Student: The target is a KTSC domain-containing protein from Flavobacterium sp.: MKIFYTLLLLFLISNNSYSQNNCDQLPYSFSSYNEALKLVGNAKFSFVDYLNTSKSTVIQGAKYYSCDNKSGFMIIGVNNQRYIHQGVPINVWNNFKTAGSFGSFYNIYIKNNYQLSLK

The starting design is a 75-residue minibinder: QSLLERVLELLRKTPNAAFIPMPVARRDDDDDDDDDDPALRSQREAIRELRRRGFRLVSLERRGEYYEAHFEREQ

Where do they meet?

Tutor: Around a helical target surface bearing Asn91, Val92, Asn95, Phe105, Ile108 and Tyr109, flanked by Gly87 in a strand and Tyr114 in a loop. All structures and outcomes here are computed, not measured. Replacements are always in the binder, and each variant is compared with the template, the best design so far.

Student: Does Asp35Leu + Leu60Met send predicted binding up, down or flat?

Tutor: Up, so this becomes the template. Met60, in the second strand, keeps leucine's backbone hydrogen bonds to target Asn91 and Asn95 and its packing against Phe105 and Tyr109. It also packs against Asn95, perhaps through its longer reach. Loop position 35 makes no lasting contact either way, and binder Asp34 loses its hydrogen bond to Ser104.

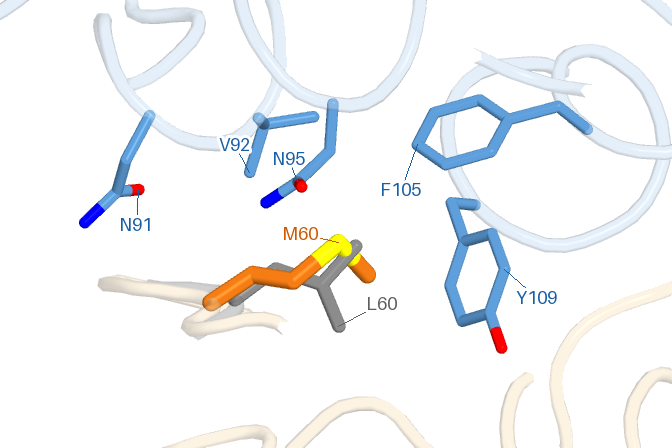
Leu60Met, old side chain gray and new orange, with target Asn91, Val92, Asn95, Phe105 and Tyr109 in blue. Dashes in these pictures mark polar contacts in a single prediction; the description keeps to bonds found in a majority of the models.

Student: Is Arg26Leu + Arg44Trp + Arg51His + Arg56Met predicted to bind less well than the template?

Tutor: Yes, far less well, with no reliable placement on the target. In the template, Arg44 lies against target Ile108, Arg51 hydrogen-bonds to the Asn112 backbone, and Arg56 to those of Gln86 and Gly87. Losing these long hydrogen-bond donors may matter.

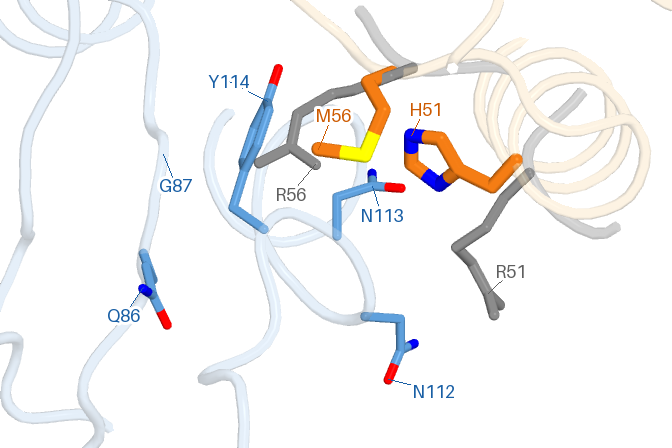
Arg51His and Arg56Met, overlaid on the template's pose, near target Gln86, Gly87, Asn112 and Tyr114.

Student: Is Ala25Phe + Leu57Arg harmful or helpful to the modelled complex?

Tutor: Very harmful, leaving the pose uncertain. Ala25 has no stable contact, but Leu57, in the second strand, rests on target Val92 and Tyr109 while its backbone bonds to Tyr114. A charge probably suits that greasy patch poorly.

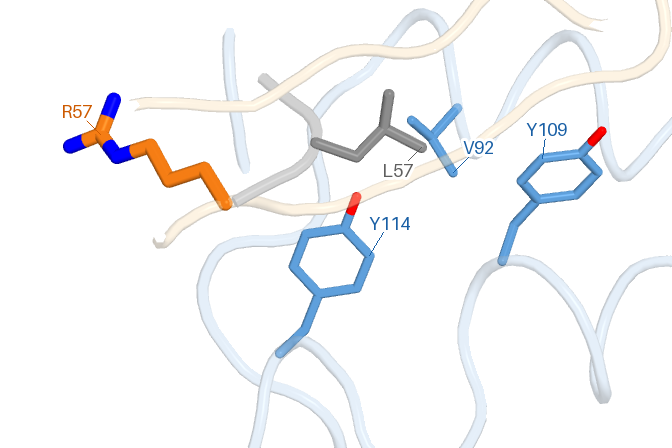
Leu57Arg, overlaid on the template's pose, with target Val92, Tyr109 and Tyr114.

Student: Is Arg27Gln + Asp32Tyr + Ile47His + Leu57Met neutral for predicted binding?

Tutor: No, it's severely detrimental, and no clear pose emerges. Loop residues Arg27 and Asp32 sit by target Gly100 and Ser104 respectively. Ile47, in the second helix, covers Ile108 and Tyr109, where polar histidine may fit badly, though Leu57 changes too.

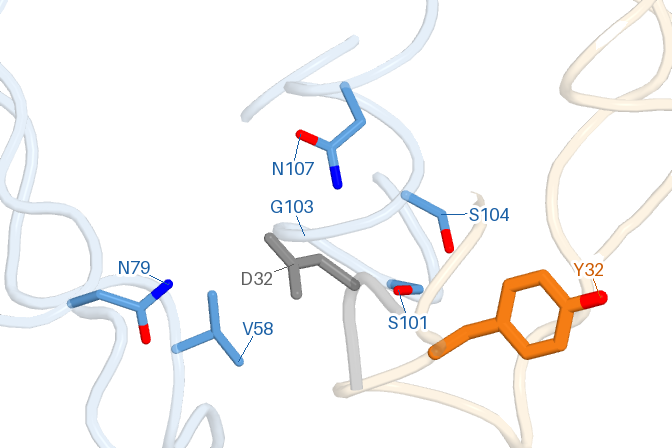
Asp32Tyr with target Val58, Ser101, Gly103 and Ser104.

Student: Is complex formation favoured or disfavoured by Arg27Ala + Arg51Ala + Arg56Gln + Ser59Lys?

Tutor: Strongly disfavoured in the prediction, without a dependable pose. Ser59 only grazes target Asn91, so a likelier cause is again losing Arg51 and Arg56, which bond to the target's backbone.

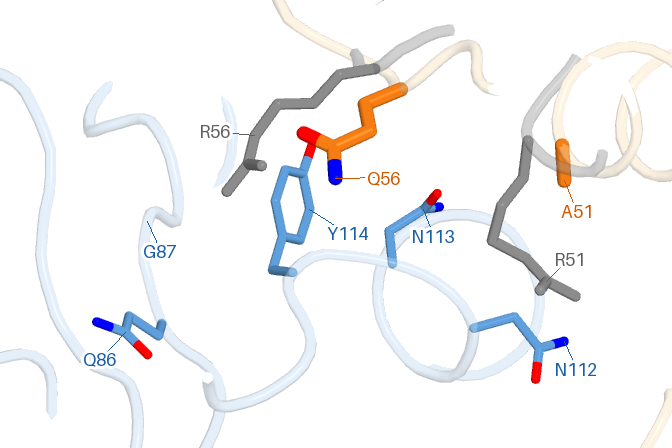
Arg56Gln and Arg51Ala with target Gln86, Gly87, Asn112 and Tyr114.

Student: Up, down or flat for Gln43Met + Met60Leu?

Tutor: Sharply down, as modelled. Helix position 43 lies against target Ile108 either way, while restoring Leu60 gives up the packing on Asn95. That fits a preference for Met60, without isolating it.

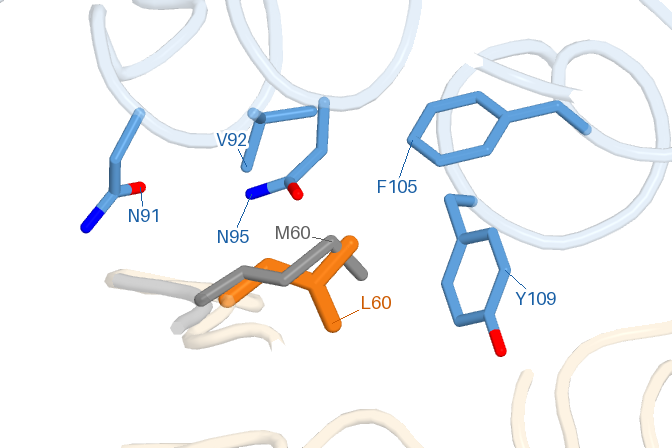
Met60Leu with target Asn91, Asn95, Phe105 and Tyr109.

Student: Should Arg26Phe + Arg51Ile + Arg62Lys + Tyr67Asn bind less well?

Tutor: Yes, much less well by prediction, and its position is unresolved. Tyr67, in the third strand, spans target Asn95, Phe105 and Tyr109, a surface that small, polar asparagine probably cannot cover. Arg51's hydrogen-bonding group goes too, whereas Arg62 only skims Asn95 and Thr98.

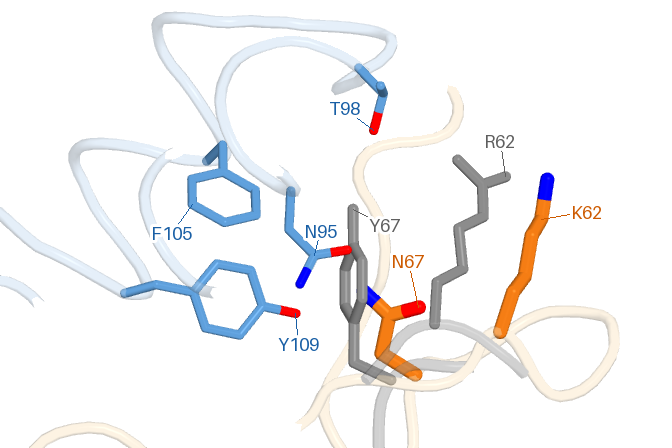
Tyr67Asn and Arg62Lys with target Asn95, Thr98, Phe105 and Tyr109.

Student: Does Arg56Glu + Ser59Lys harm or help?

Tutor: It harms predicted binding. Lys59 settles against target Asn91 and Glu56 still packs on Tyr114, but the hydrogen bonds to Gln86 and Gly87 disappear. Glutamate cannot donate to backbone carbonyls as arginine can, which may explain the decline.

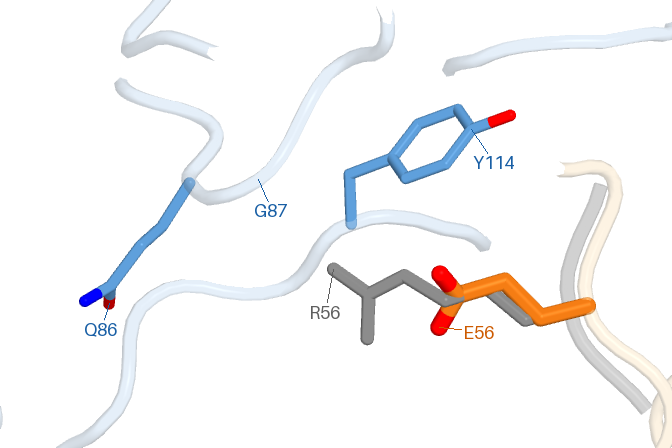
Arg56Glu with target Gln86, Gly87 and Tyr114.

Student: Is Leu40Phe + Leu57Tyr a neutral change?

Tutor: No, it's predicted to be highly detrimental, with no trustworthy pose. In the template, helix residue Leu40 meets target Ile108, and Leu57 meets Val92 and Tyr109. Aromatic rings may be too bulky at either spot.

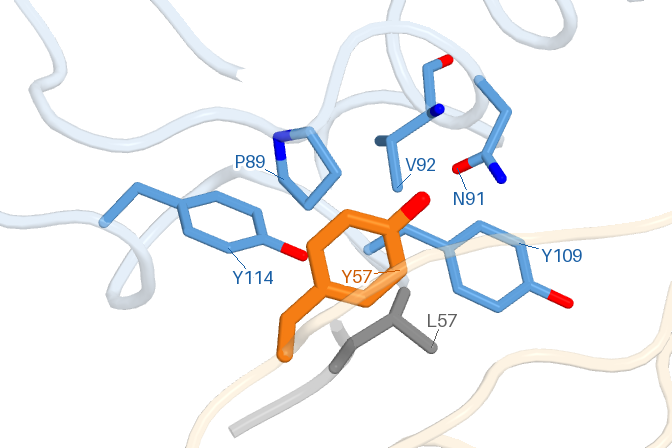
Leu57Tyr, overlaid on the template's pose, with target Val92, Tyr109 and Tyr114.

Student: Does Met22Phe + Ala25Gly + Gln43Leu + Arg62Asn favour or disfavour the complex?

Tutor: It disfavours the computed complex. Met22, in the first strand, packs against target Tyr109, which the stiffer phenylalanine only brushes. Contacts at the other replaced positions are much as before, so that looser fit is a plausible cause.

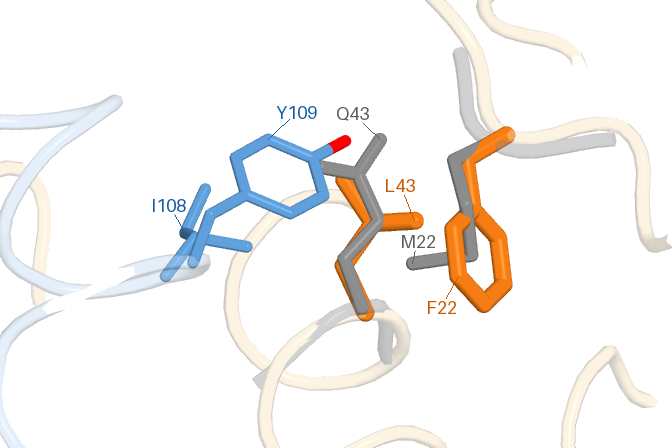
Gln43Leu and Met22Phe with target Ile108 and Tyr109.

Student: Which way does predicted binding go with Val58Leu + Tyr67Met?

Tutor: Far down, and the pose becomes doubtful. Binder Val58 hardly reaches target Pro89 and Asn91. Methionine is hydrophobic but lacks Tyr67's flat face, which suggests that shape matters against Phe105 and Tyr109.

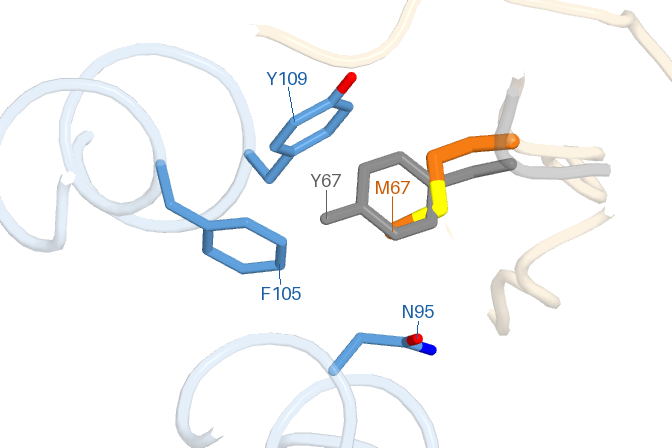
Tyr67Met with target Asn95, Phe105 and Tyr109.

Student: Is Leu8Asp + Asp33Gly + Ile47Val + Ala69Leu expected to bind less well?

Tutor: No, it's predicted to bind better and becomes the template. Leu69, in the third strand, reaches target Tyr109, which alanine does not. Val47 retains Ile108 and Tyr109, Gly33 lightly meets the target around Ser104, and position 8 stays outside the interface. Binder Ser59 also gains a hydrogen bond to Asn91, and Met60 gains packing on Val92. Fuller hydrophobic coverage may help, but no replacement can take sole credit.

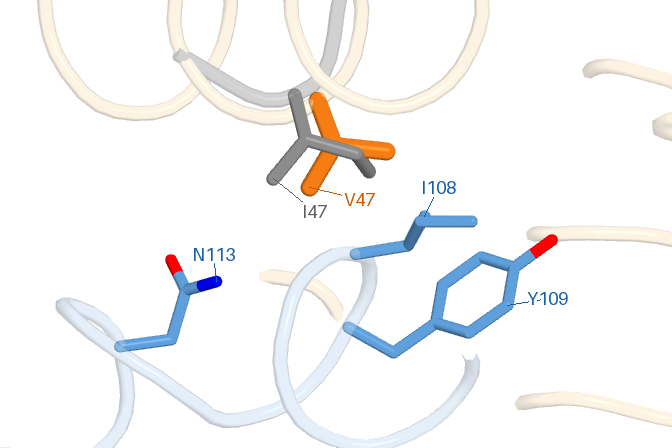
Ile47Val with target Ile108, Tyr109 and Asn113.

Student: Is Arg44Val + Arg62Pro harmful or helpful?

Tutor: Very harmful in the model. Arg44 lies along target Asn107 and Ile108, while the shorter valine reaches only Ile108. Pro62 just grazes Asn95. Binder Val47 loses Tyr109 and Ser59 its hydrogen bond, although Asp31 gains contact with target Val58. The helix may be seated less well.

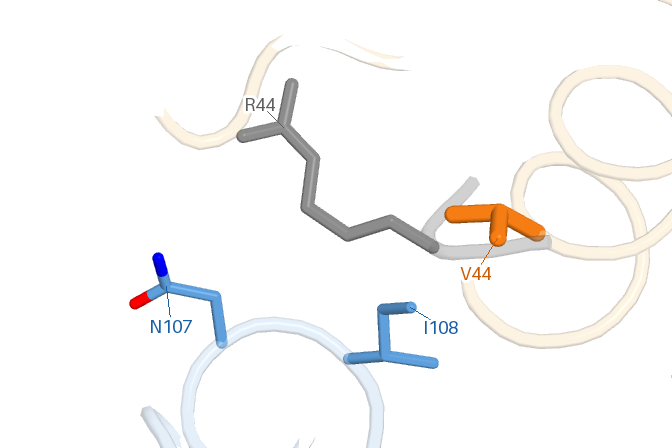
Arg44Val with target Asn107 and Ile108.

Student: Is Leu50Ile + Arg62Pro neutral as far as binding goes?

Tutor: Yes, roughly neutral by prediction, so the template stays. Helix position 50 has no persistent target contact. Pro62 now packs against target Asn95, and binder Ser59 trades its hydrogen bond to Asn91 for simple packing.

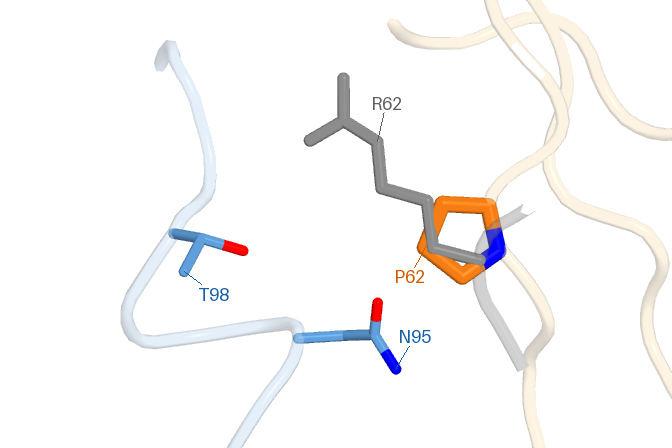
Arg62Pro with target Asn95 and Thr98.

Student: Is the complex favoured or disfavoured by Met22Leu + Arg27His + Asp31Pro + Gly33Glu?

Tutor: Disfavoured, as computed. Leu22, like phenylalanine earlier, only brushes target Tyr109. In the loop, His27 stays marginal, Pro31 packs on target Val58, and Glu33 loses glycine's light contacts. Either the looser Tyr109 packing or the altered loop could be responsible.

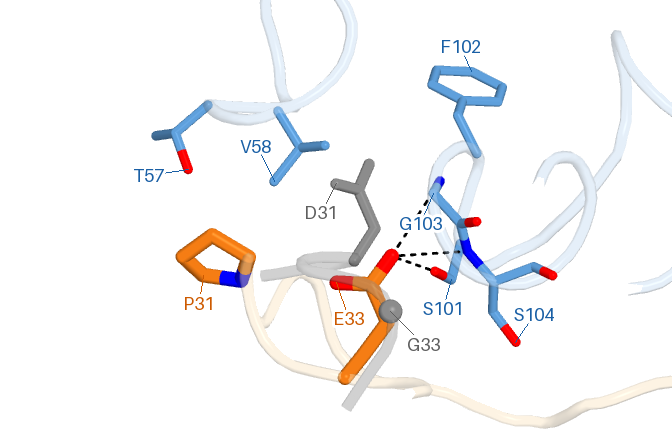
Asp31Pro and Gly33Glu, with the template overlaid on the variant's pose, near target Val58, Gly103 and Ser104.

Student: Up, down or flat for Leu57Arg + Tyr67Ile?

Tutor: Predicted binding is steeply down, with no convincing pose. Both original side chains press on target Tyr109, so adding a charge while removing a ring probably disrupts the hydrophobic centre.

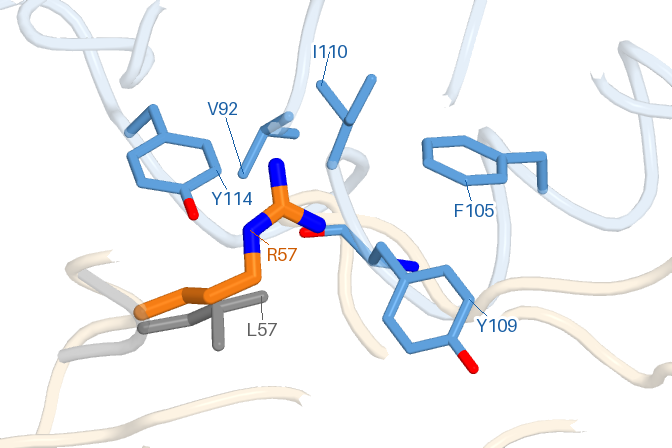
Leu57Arg, overlaid on the template's pose, with target Val92, Phe105, Tyr109 and Tyr114.

Student: Does Lys13Arg + Arg62Pro bind less well in the model?

Tutor: Yes, far less well. Position 13, in the first helix, stays off the interface, Pro62 skims target Asn95, and binder Ser59 loses its hydrogen bond. That bond also goes in the neutral Pro62 variant, so the contacts don't explain this drop.

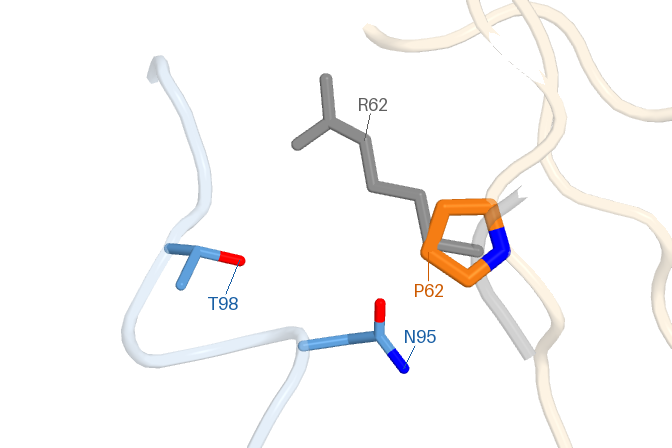
Arg62Pro beside target Asn95 and Thr98.

Student: Which design is best overall?

Tutor: The one carrying Leu8Asp + Asp33Gly + Asp35Leu + Ile47Val + Leu60Met + Ala69Leu. It has a confidently modelled interface and is predicted to bind far better than the start: QSLLERVDELLRKTPNAAFIPMPVARRDDDDDGDLDDPALRSQREAVRELRRRGFRLVSMERRGEYYELHFEREQ

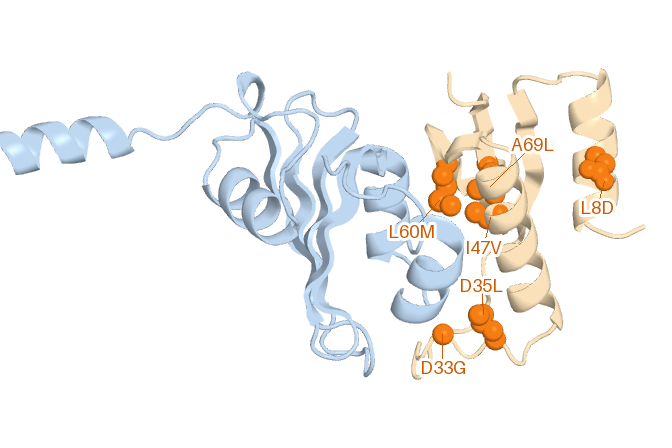
The whole final complex, target pale blue and binder pale orange, with side chains that differ from the start as orange spheres.

Student: So what does this target want from a binder?

Tutor: The predictions favour hydrophobic side chains gathered around target Tyr109: flexible methionines at binder positions 22 and 60, aliphatic residues at 47, 57 and 69, and a tyrosine at 67 that also covers Phe105. At the rim, they favour Arg44 along Asn107 and Ile108, and Arg56 bonding to the Gly87 backbone. The binder's second strand adds backbone hydrogen bonds, from 57 to Tyr114 and from 60 to Asn91 and Asn95.

They argue against charge or a bulky ring at 57, histidine at 47, losing the ring at 67, and replacing Arg44, Arg51 or Arg56. Since replacements always come in groups, each preference remains an inference.